Interviewer: How does a small helical protein grip a surface where oily side chains lie among charged groups and exposed loop backbone? That is the problem posed by our target, an arrestin-like N-terminal domain-containing protein from the Terrabacteria group.

The target sequence is: MARADIRITLRDQPEGEDLLAFHPGEVVQGYVEILPHEDLQCRHVFARLRWQTEGRGDRDEGVGIEQDLFQGKLQSGLSRMFSFHLVVPDQPWSYAGHYVSIVWALEAMIDLPWSRDLRERMPVVIAPAWR

The starting minibinder, 76 residues long, is: MKMEESIANQARELLRILNEDDVSPEERQQIIEDIRNLLKSSGFPFDEIEEFIEENVDDEKVEEVVEEFVEMLKSR

In silico complex, binder last:
């Protein structure tokens, strides 16, 4: 049984894409909705854009940008919504290579003391604007 | 980990693969393409990327030269 239901909703979704695509400098806006199934004492609730490497080398990862949405108690059975806005970082760009890839995700994360964090992720592509 | 350190580490690993005896011409081009795009995606200008490729990729002592270059990337 999940300790909370987490849902990410984007305010404006790119048309006609299986993967969501953004350009550096764009503002990604949306909401994180959380329905706790137990009381949660949150150190942080983050919305973030995270990248990681995939391929032949070691897996590396980092946070490109994050917004701290909330600190405190979320009550069991009471749905909460938190808006976010994230400016897409300049680097690194998404890259699908033969030996290495750079992949991005939009992540909602509930940071809890003394227990595993709760996470929901949505894959995204970050690439320079086409002109 | 910082993006610059991660990119440098990934480039180092690709250069190690180039030292393998069994790398085909097609695999070599794929590796070089991945190195270029890793560096480009992290904000290096075209001239620096191509200088790196010309000076370091075709030499059998690539690992030693790459270590110096990787350290310079980490110091930026």
């Amino acid at each position: 049984m999940a300790r909370a239901d987490i849902r990410i909703t984007l305010r404006d979704q790119p048309e006609g894409e299986d993967l969501l695509a953004f350009h550096p400098g764009e503002v990604v806006q949306g909401y994180v909705e959380i329905l706790p199934h137990e009381d949660l004492q949150c150190r942080h609730v983050f919305a973030r854009l995270r990248w990681q490497t995939e391929g032949r080398g070691d897996r590396d990862e980092g946070v490109g940008i994050e917004q701290d949405l909330f600190q405190g108690k979320l009550q069991s059975g009471l749905s909460r919504m938190f808006s976010f806005h994230l400016v897409v970082p300049d680097q690194p760009w998404s890259y699908a290579g033969h030996y290495v890839s750079i992949v991005w995700a939009l992540e909602a994360m509930i940071d809890l003391p003394w227990s595993r964090d709760l996470r929901e992720r949505m894959p995204v592509v970050i690439a320079p604007a086409w002109r | 980990m910082k993006m610059e350190e991660s990119i440098a580490n990934q480039a180092r690993e690709l250069l190690r693969i180039l030292n393998e005896d069994d790398v085909s011409p097609e695999e070599r081009q794929q590796i070089i393409e991945d190195i270029r795009n890793l560096l480009k995606s992290s904000g290096f200008p075209f001239d620096e990327i191509e200088e790196f490729i010309e000076e370091n990729v075709d030499d059998e002592k690539v690992e030693e030269v790459v270590e110096e270059f990787v350290e310079m990337l980490k110091s930026r």

Designer: The binder's first two helices face target strands carrying Trp51, Val100 and Ile102, and loops carrying Arg56, Asp58, Trp93 and Tyr99. Nothing here is measured; every structure and effect on binding is a model's prediction.

Interviewer: Take V23F, S41N and S42A. Binder Val23 has no steady contact, Ser41 meets target Trp93 with a backbone hydrogen bond, and Ser42 grazes target Gln91. Is binding diminished in this variant?

Designer: No, predicted binding is enhanced, making this the best design so far, the base for further swaps. Binder Asn41 hydrogen-bonds to target Gln91 and Trp93 and lies against Pro92 and Ile102. Binder Ile7 gains target Trp51 and Ile102, though some other first-helix contacts lapse. Binder Phe23 and Ala42 make only glancing contact, so asparagine's longer reach may matter most, but no swap is isolated.

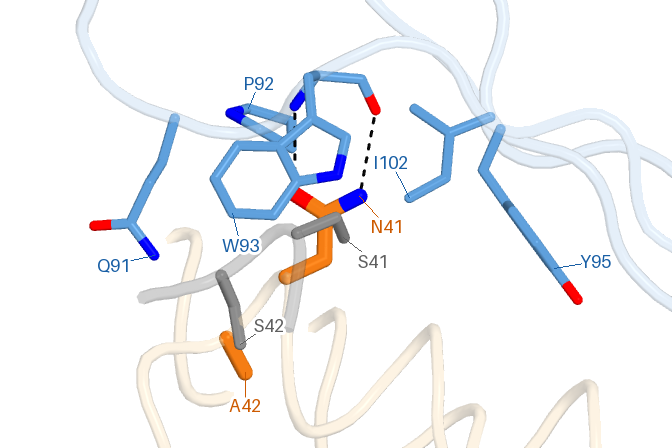
S41N and S42A near target Gln91, Pro92 and Trp93, with old side chains gray, new ones orange and target residues blue. The close-ups each come from a single predicted structure, whose polar contacts are dashed; some don't hold up in repeat predictions, and the text doesn't count them.

Interviewer: Suppose we introduce Q30P, D34Q and N41I. Binder Gln30 rests on target His98 and Tyr99, Asp34 hydrogen-bonds to the target backbone from His98 to Val100, and Asn41 holds the target's Trp93 loop. What happens?

Designer: Predicted binding decreases sharply, with no reliable bound arrangement. Proline can disrupt a helix, and the other swaps disturb hydrogen-bonding groups, so each could contribute.

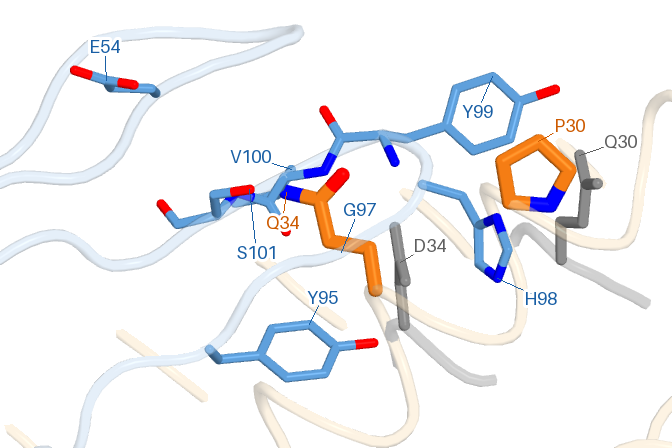
D34Q and Q30P overlaid on the earlier pose, near target Tyr95, His98 and Tyr99.

Interviewer: Binder Ile7 sits against target Trp51 and Ile102, while Glu27 and Lys40 skim target Tyr99 and Trp93, respectively. Do I7D, E27D and K40L make a weaker binder?

Designer: Yes, far weaker in the prediction, and its placement is uncertain. The cost of burying aspartate's charge among oily side chains is a plausible cause.

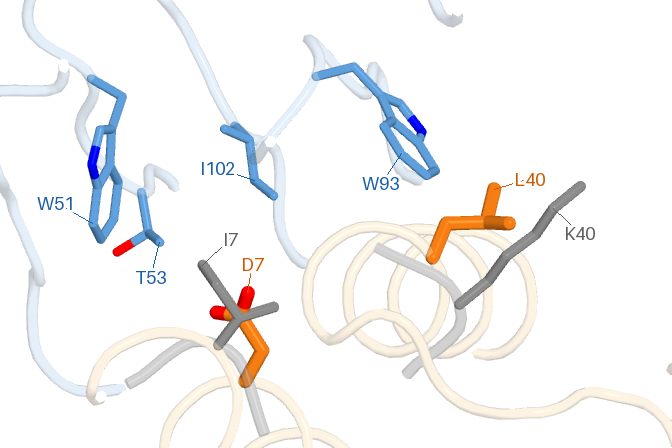
I7D and K40L overlaid on the earlier pose, near target Trp51, Trp93 and Ile102.

Interviewer: Binder Gln10 hydrogen-bonds to target Thr53, Asp58 and Asp60; Leu14 touches target Val100; Gln30 touches target His98 and Tyr99. Tell me plainly whether Q10W, L14F and Q30N help or harm.

Designer: They harm predicted binding greatly. Binder Trp10 lies on target Thr53 and Val100 without those hydrogen bonds, Ile7 loses its packing, and Asp34 loses its bond to target Val100. The larger rings may shift the helices out of position.

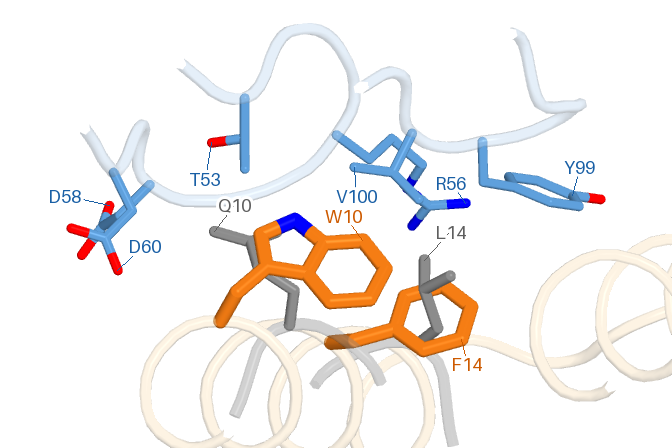
Q10W and L14F near target Thr53, Tyr99 and Val100.

Interviewer: Binder Leu38, on the second helix, nestles against target Val100 and Ile102. Is binding diminished with L38A?

Designer: Yes, predicted binding is greatly diminished, and no dependable complex emerges. This lone swap shows that the leucine matters, probably because alanine is too short to cover that hydrophobic patch.

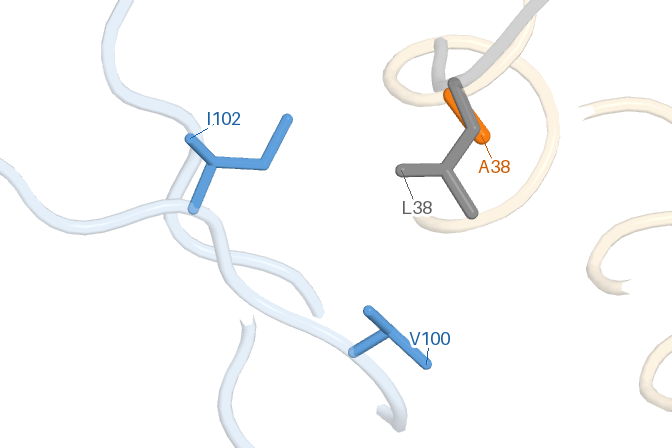
L38A overlaid on the earlier pose, near target Val100 and Ile102.

Interviewer: Binder Gln30 contacts target His98 and Tyr99, Asn37 contacts target Tyr95, and Glu68 has no steady partner. What happens with Q30H, N37M and E68K?

Designer: Computed binding decreases steeply. Yet binder His30 and Met37 keep the same partners, and Lys68 stays off the interface. The contacts don't explain this loss.

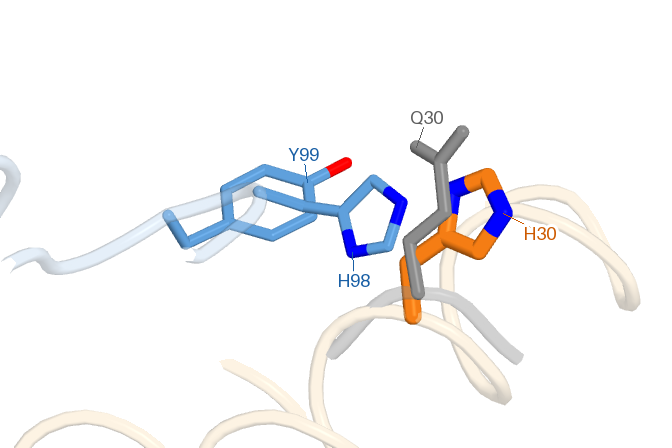
Q30H beside target His98 and Tyr99.

Interviewer: Binder Ser6, on the first helix, touches target Asp60. Does S6K make a weaker binder?

Designer: No, a stronger one by prediction, so S6K joins the best design so far. The lysine lies along target Trp51 and Asp60 and hydrogen-bonds to the backbone of Glu61. Its long carbon chain and positive tip probably suit an aromatic ring beside acidic residues.

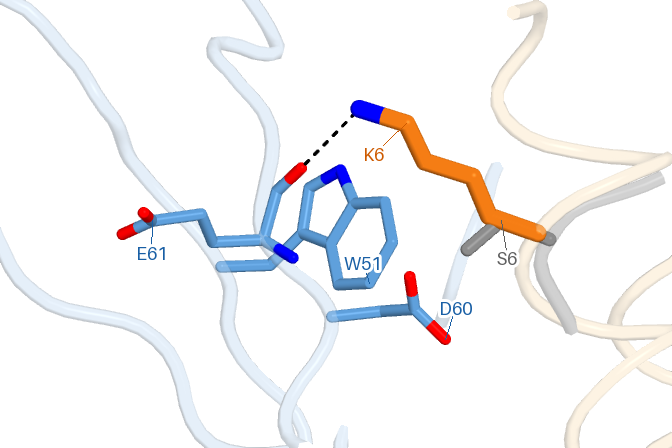
S6K beside target Trp51, Asp60 and Glu61.

Interviewer: Binder Glu27 and Glu33 only brush the target's His98 loop, while Asp34 bonds to that loop's backbone and to target Tyr95. Do E27L, E33W and D34A help or harm?

Designer: They harm modelled binding severely, leaving no trustworthy pose. A carboxylate is well suited to accepting hydrogen bonds from backbone amides, and alanine's side chain accepts none. That is the likeliest cause, though the other swaps may contribute.

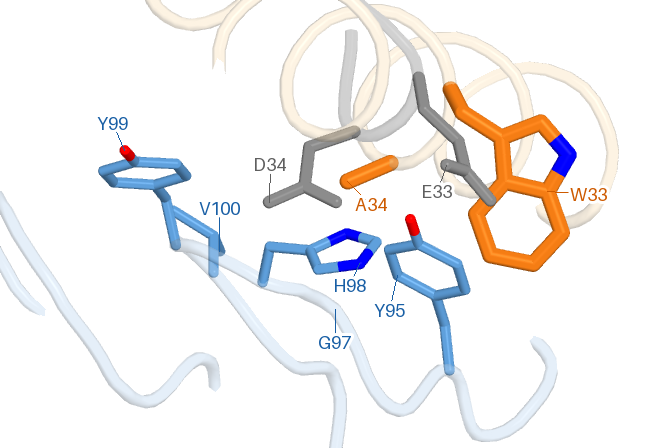
D34A and E33W overlaid on the earlier pose, near target Tyr95, His98 and Val100.

Interviewer: Binder Ile7 and Leu38 together cover target Trp51, Val100 and Ile102, and Asn37 meets target Tyr95. Is binding diminished with I7F, N37D and L38M?

Designer: Yes, heavily in the prediction, with no settled placement. Binder positions 7 and 38 remain hydrophobic, so shape may matter as well as oiliness, or the new charge at 37 may be responsible.

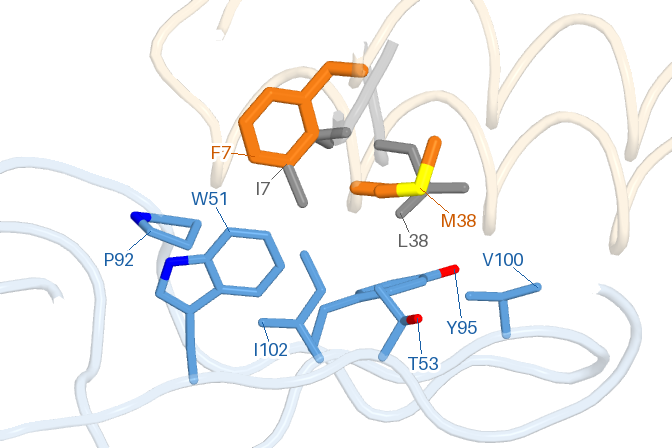
I7F and L38M overlaid on the earlier pose, near target Trp51, Val100 and Ile102.

Interviewer: Suppose we introduce E27L, Q30D and L38A. Binder Glu27 grazes target Tyr99, Gln30 rests on it, and Leu38 covers target Val100 and Ile102. What happens?

Designer: Expected binding decreases drastically, and the complex is unresolved. L38A is damaging alone, so it could account for this without the other swaps.

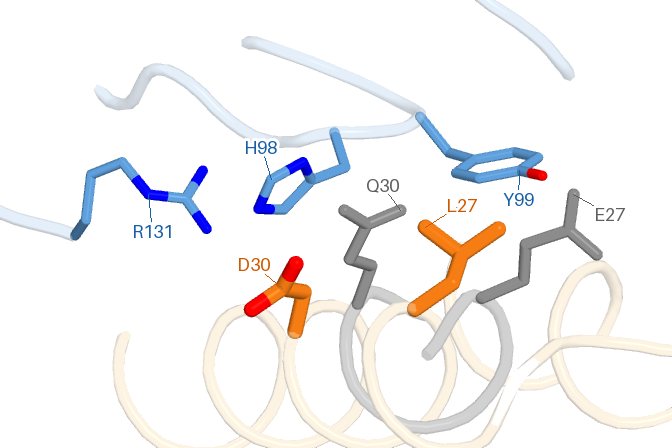
Q30D and E27L near target His98 and Tyr99.

Interviewer: Binder Gln10 bonds to target Thr53, Asp58 and Asp60, Glu13 has no steady contact, and Ile31 touches target Tyr99. Do Q10A, E13Q and I31A make a weaker binder?

Designer: No, a stronger one as modelled, and all three enter the best design so far. Binder Ala10 gives up those bonds, but Gln13 hydrogen-bonds to the side chain and backbone of target Asp58. Binder Ala31 still meets target Tyr99, joined by binder Leu14 and Phe23, and binder Asp21 forms a salt bridge with target Arg56. Removing a negative charge near an aspartate while trimming two side chains may let the helices settle better, though the credit belongs to the set.

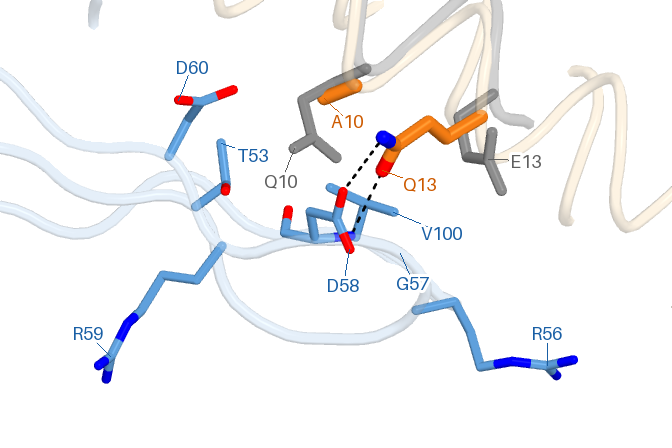
Q10A and E13Q near target Thr53, Gly57, Asp58 and Asp60.

Interviewer: Binder Gln30 still leans on target His98 and Tyr99. Tell me plainly whether Q30N alone helps or harms.

Designer: Neither, really, in the prediction, so glutamine stays. The shorter amide keeps target His98 and releases Tyr99, suggesting that this particular contact is dispensable. It also points toward Q10W or L14F in the earlier variant containing Q30N.

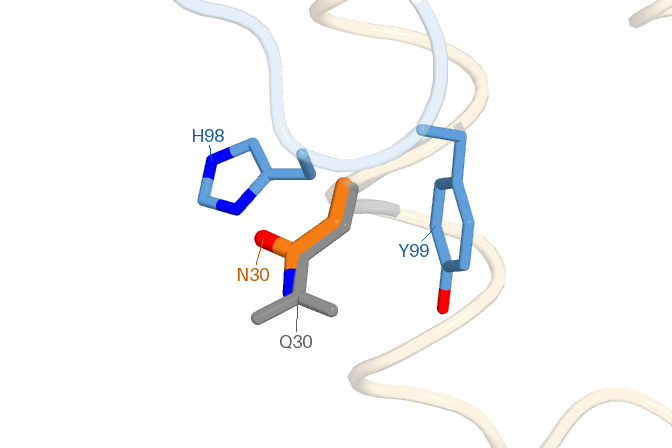
Q30N beside target His98 and Tyr99.

Interviewer: Binder Gln13 bonds to target Asp58, Ala31 touches target Tyr99, and Asn37 touches target Tyr95. Is binding diminished with Q13N, A31W and N37F?

Designer: Yes, predicted binding is much diminished, with no credible pose. Asparagine may fall short of target Asp58, and either new ring could crowd a target tyrosine.

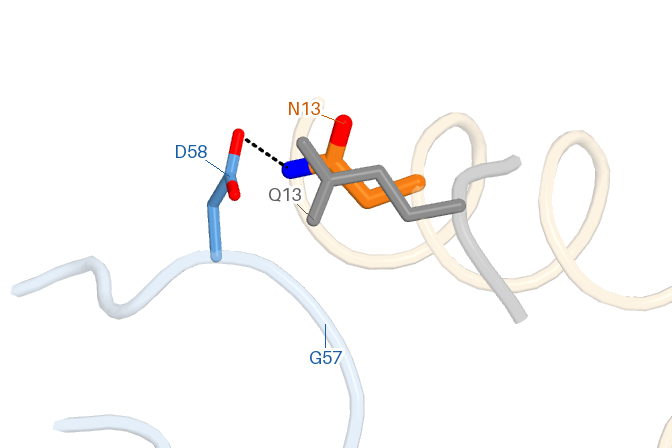
Q13N near target Gly57 and Asp58.

Interviewer: Binder Asn9 skims target Asp60, Asn37 meets target Tyr95, and Asn41 spans target Gln91, Pro92, Trp93 and Ile102. What happens with N9D, N37S and N41S?

Designer: Computed binding decreases greatly. Binder Ser37 keeps its partner, but Ser41 retains only target Trp93, Asp9 puts like charge beside target Asp60, and Gln13 loses a bond to target Asp58. Repulsion and a looser hold on the loops probably combine.

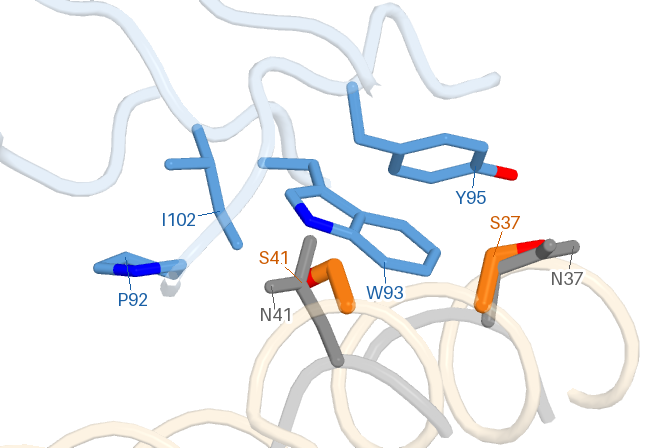
N41S and N37S near target Pro92, Trp93 and Tyr95.

Interviewer: Binder Ala31 sits against target Tyr99, which Glu27 brushes, and Lys40 lies on target Trp93. Do E27L, A31R and K40L make a weaker binder?

Designer: Yes, far weaker by prediction, with no clear bound position. Arginine may not fit alanine's space, although the other swaps are never tested alone.

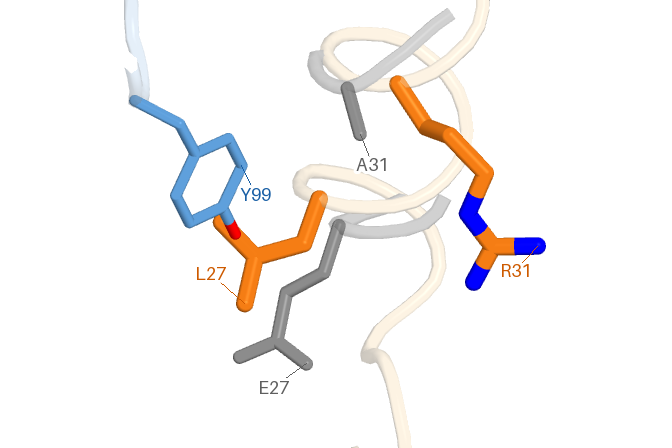
A31R and E27L overlaid on the earlier pose, near target Tyr99.

Interviewer: Binder Ile7 contacts target Trp51, Pro92 and Ile102; Phe23 rests on target Tyr99, and Glu27 grazes it. Do I7T, F23S and E27D help or harm?

Designer: They harm predicted binding badly, and the pose is uncertain. Two hydrophobic side chains become smaller and polar, plausibly loosening both patches.

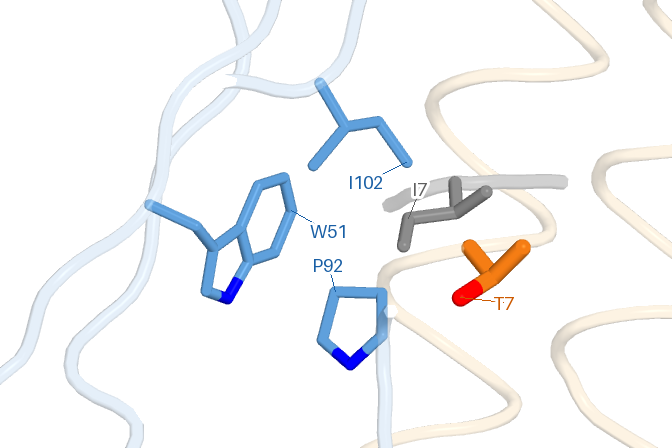
I7T near target Trp51, Pro92 and Ile102.

Interviewer: Binder Arg76, at the chain's end, has no steady target contact. Is binding diminished with R76Q?

Designer: No, predicted binding is about the same, and the swap is not kept. Glutamine makes no steady contact either, which probably explains it.

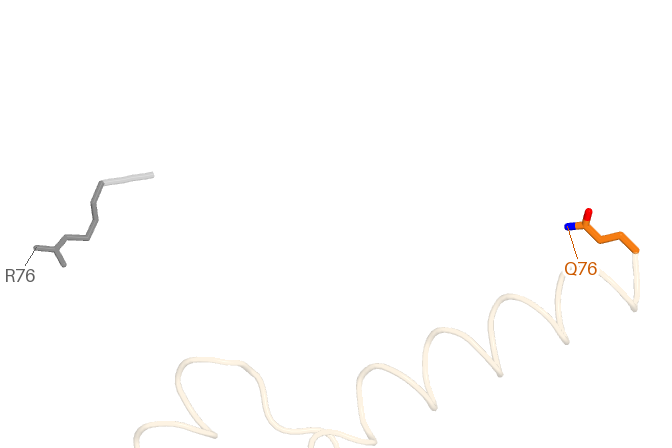
R76Q with the old binder overlaid on the new pose and no target residue near enough to draw.

Interviewer: Suppose we introduce I17H, F23Y and A31E. Binder Ile17 touches target Arg56, while Phe23 and Ala31 touch target Tyr99. What happens?

Designer: Modelled binding decreases sharply. Binder His17 still meets target Arg56, Tyr23 hydrogen-bonds to it, and Glu31 forms a salt bridge with it. However, binder positions 14, 23 and 30 lose target Tyr99, and Lys40 loses target Trp93. The new polar bonds apparently cannot repay the lost packing.

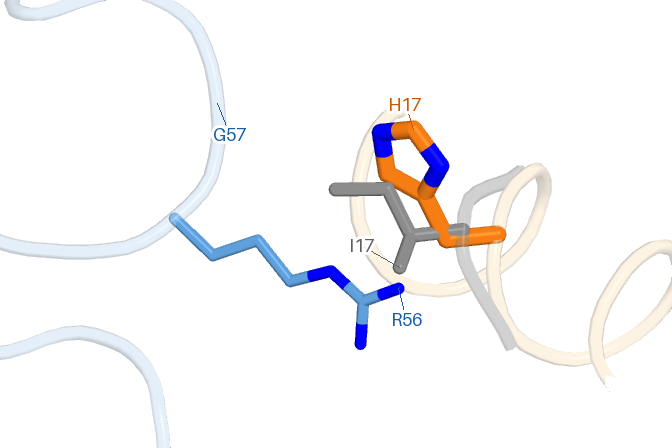
I17H near target Arg56 and Gly57.

Interviewer: Binder Met3 lies against target Trp51, Gln91 and Pro92, Glu27 skims target Tyr99, and Leu38 covers target Val100 and Ile102. Do M3S, E27I and L38W make a weaker binder?

Designer: Yes, much weaker as computed, without a reliable complex. Serine probably forfeits methionine's packing, and tryptophan may overfill leucine's place.

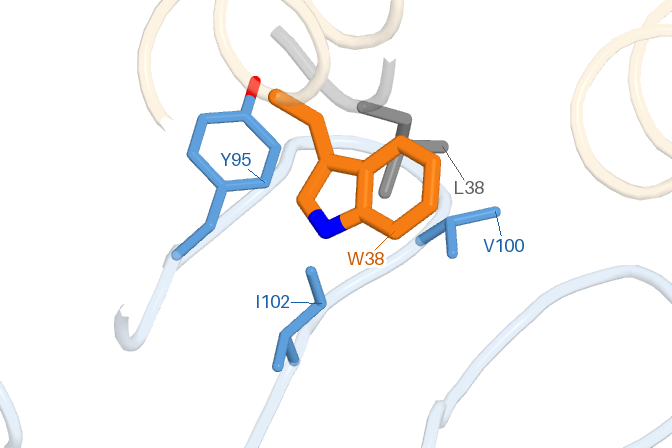
L38W overlaid on the earlier pose, near target Tyr95, Val100 and Ile102.

Interviewer: Which design is best overall?

Designer: The one carrying S6K, Q10A, E13Q, V23F, I31A, S41N and S42A. It is predicted to bind far better than the start, with a confidently modelled interface.

Its sequence is: MKMEEKIANAARQLLRILNEDDFSPEERQQAIEDIRNLLKNAGFPFDEIEEFIEENVDDEKVEEVVEEFVEMLKSR

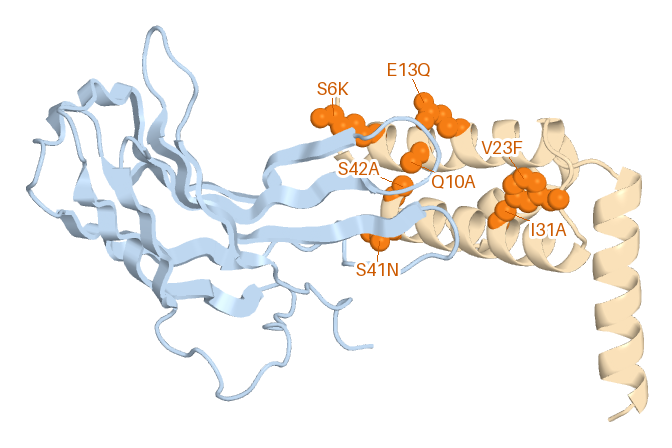
The final complex, with the target pale blue, the binder pale orange and side chains that differ from the start as orange spheres.

Interviewer: What does this target want from a binder?

Designer: The predictions favor fitted hydrophobic side chains, binder Met3, Ile7 and Leu38, over target Trp51, Pro92, Val100 and Ile102. Around target Tyr99, they favor binder Leu14, Phe23 and a small Ala31. Polar groups complete the interface: binder Asp34 and Asn41 bond to target backbone, Lys6 reaches along target Trp51 and Asp60, neutral Gln13 meets target Asp58, and Asp21 pairs with target Arg56.

They disfavor shrinking binder Leu38, replacing Asp34 or Asn41, making position 7 polar, adding bulk or charge at 31, and placing acid beside target Asp60. Lys6 and Leu38 have the support of single swaps; the other preferences are inferred from contacts and grouped changes.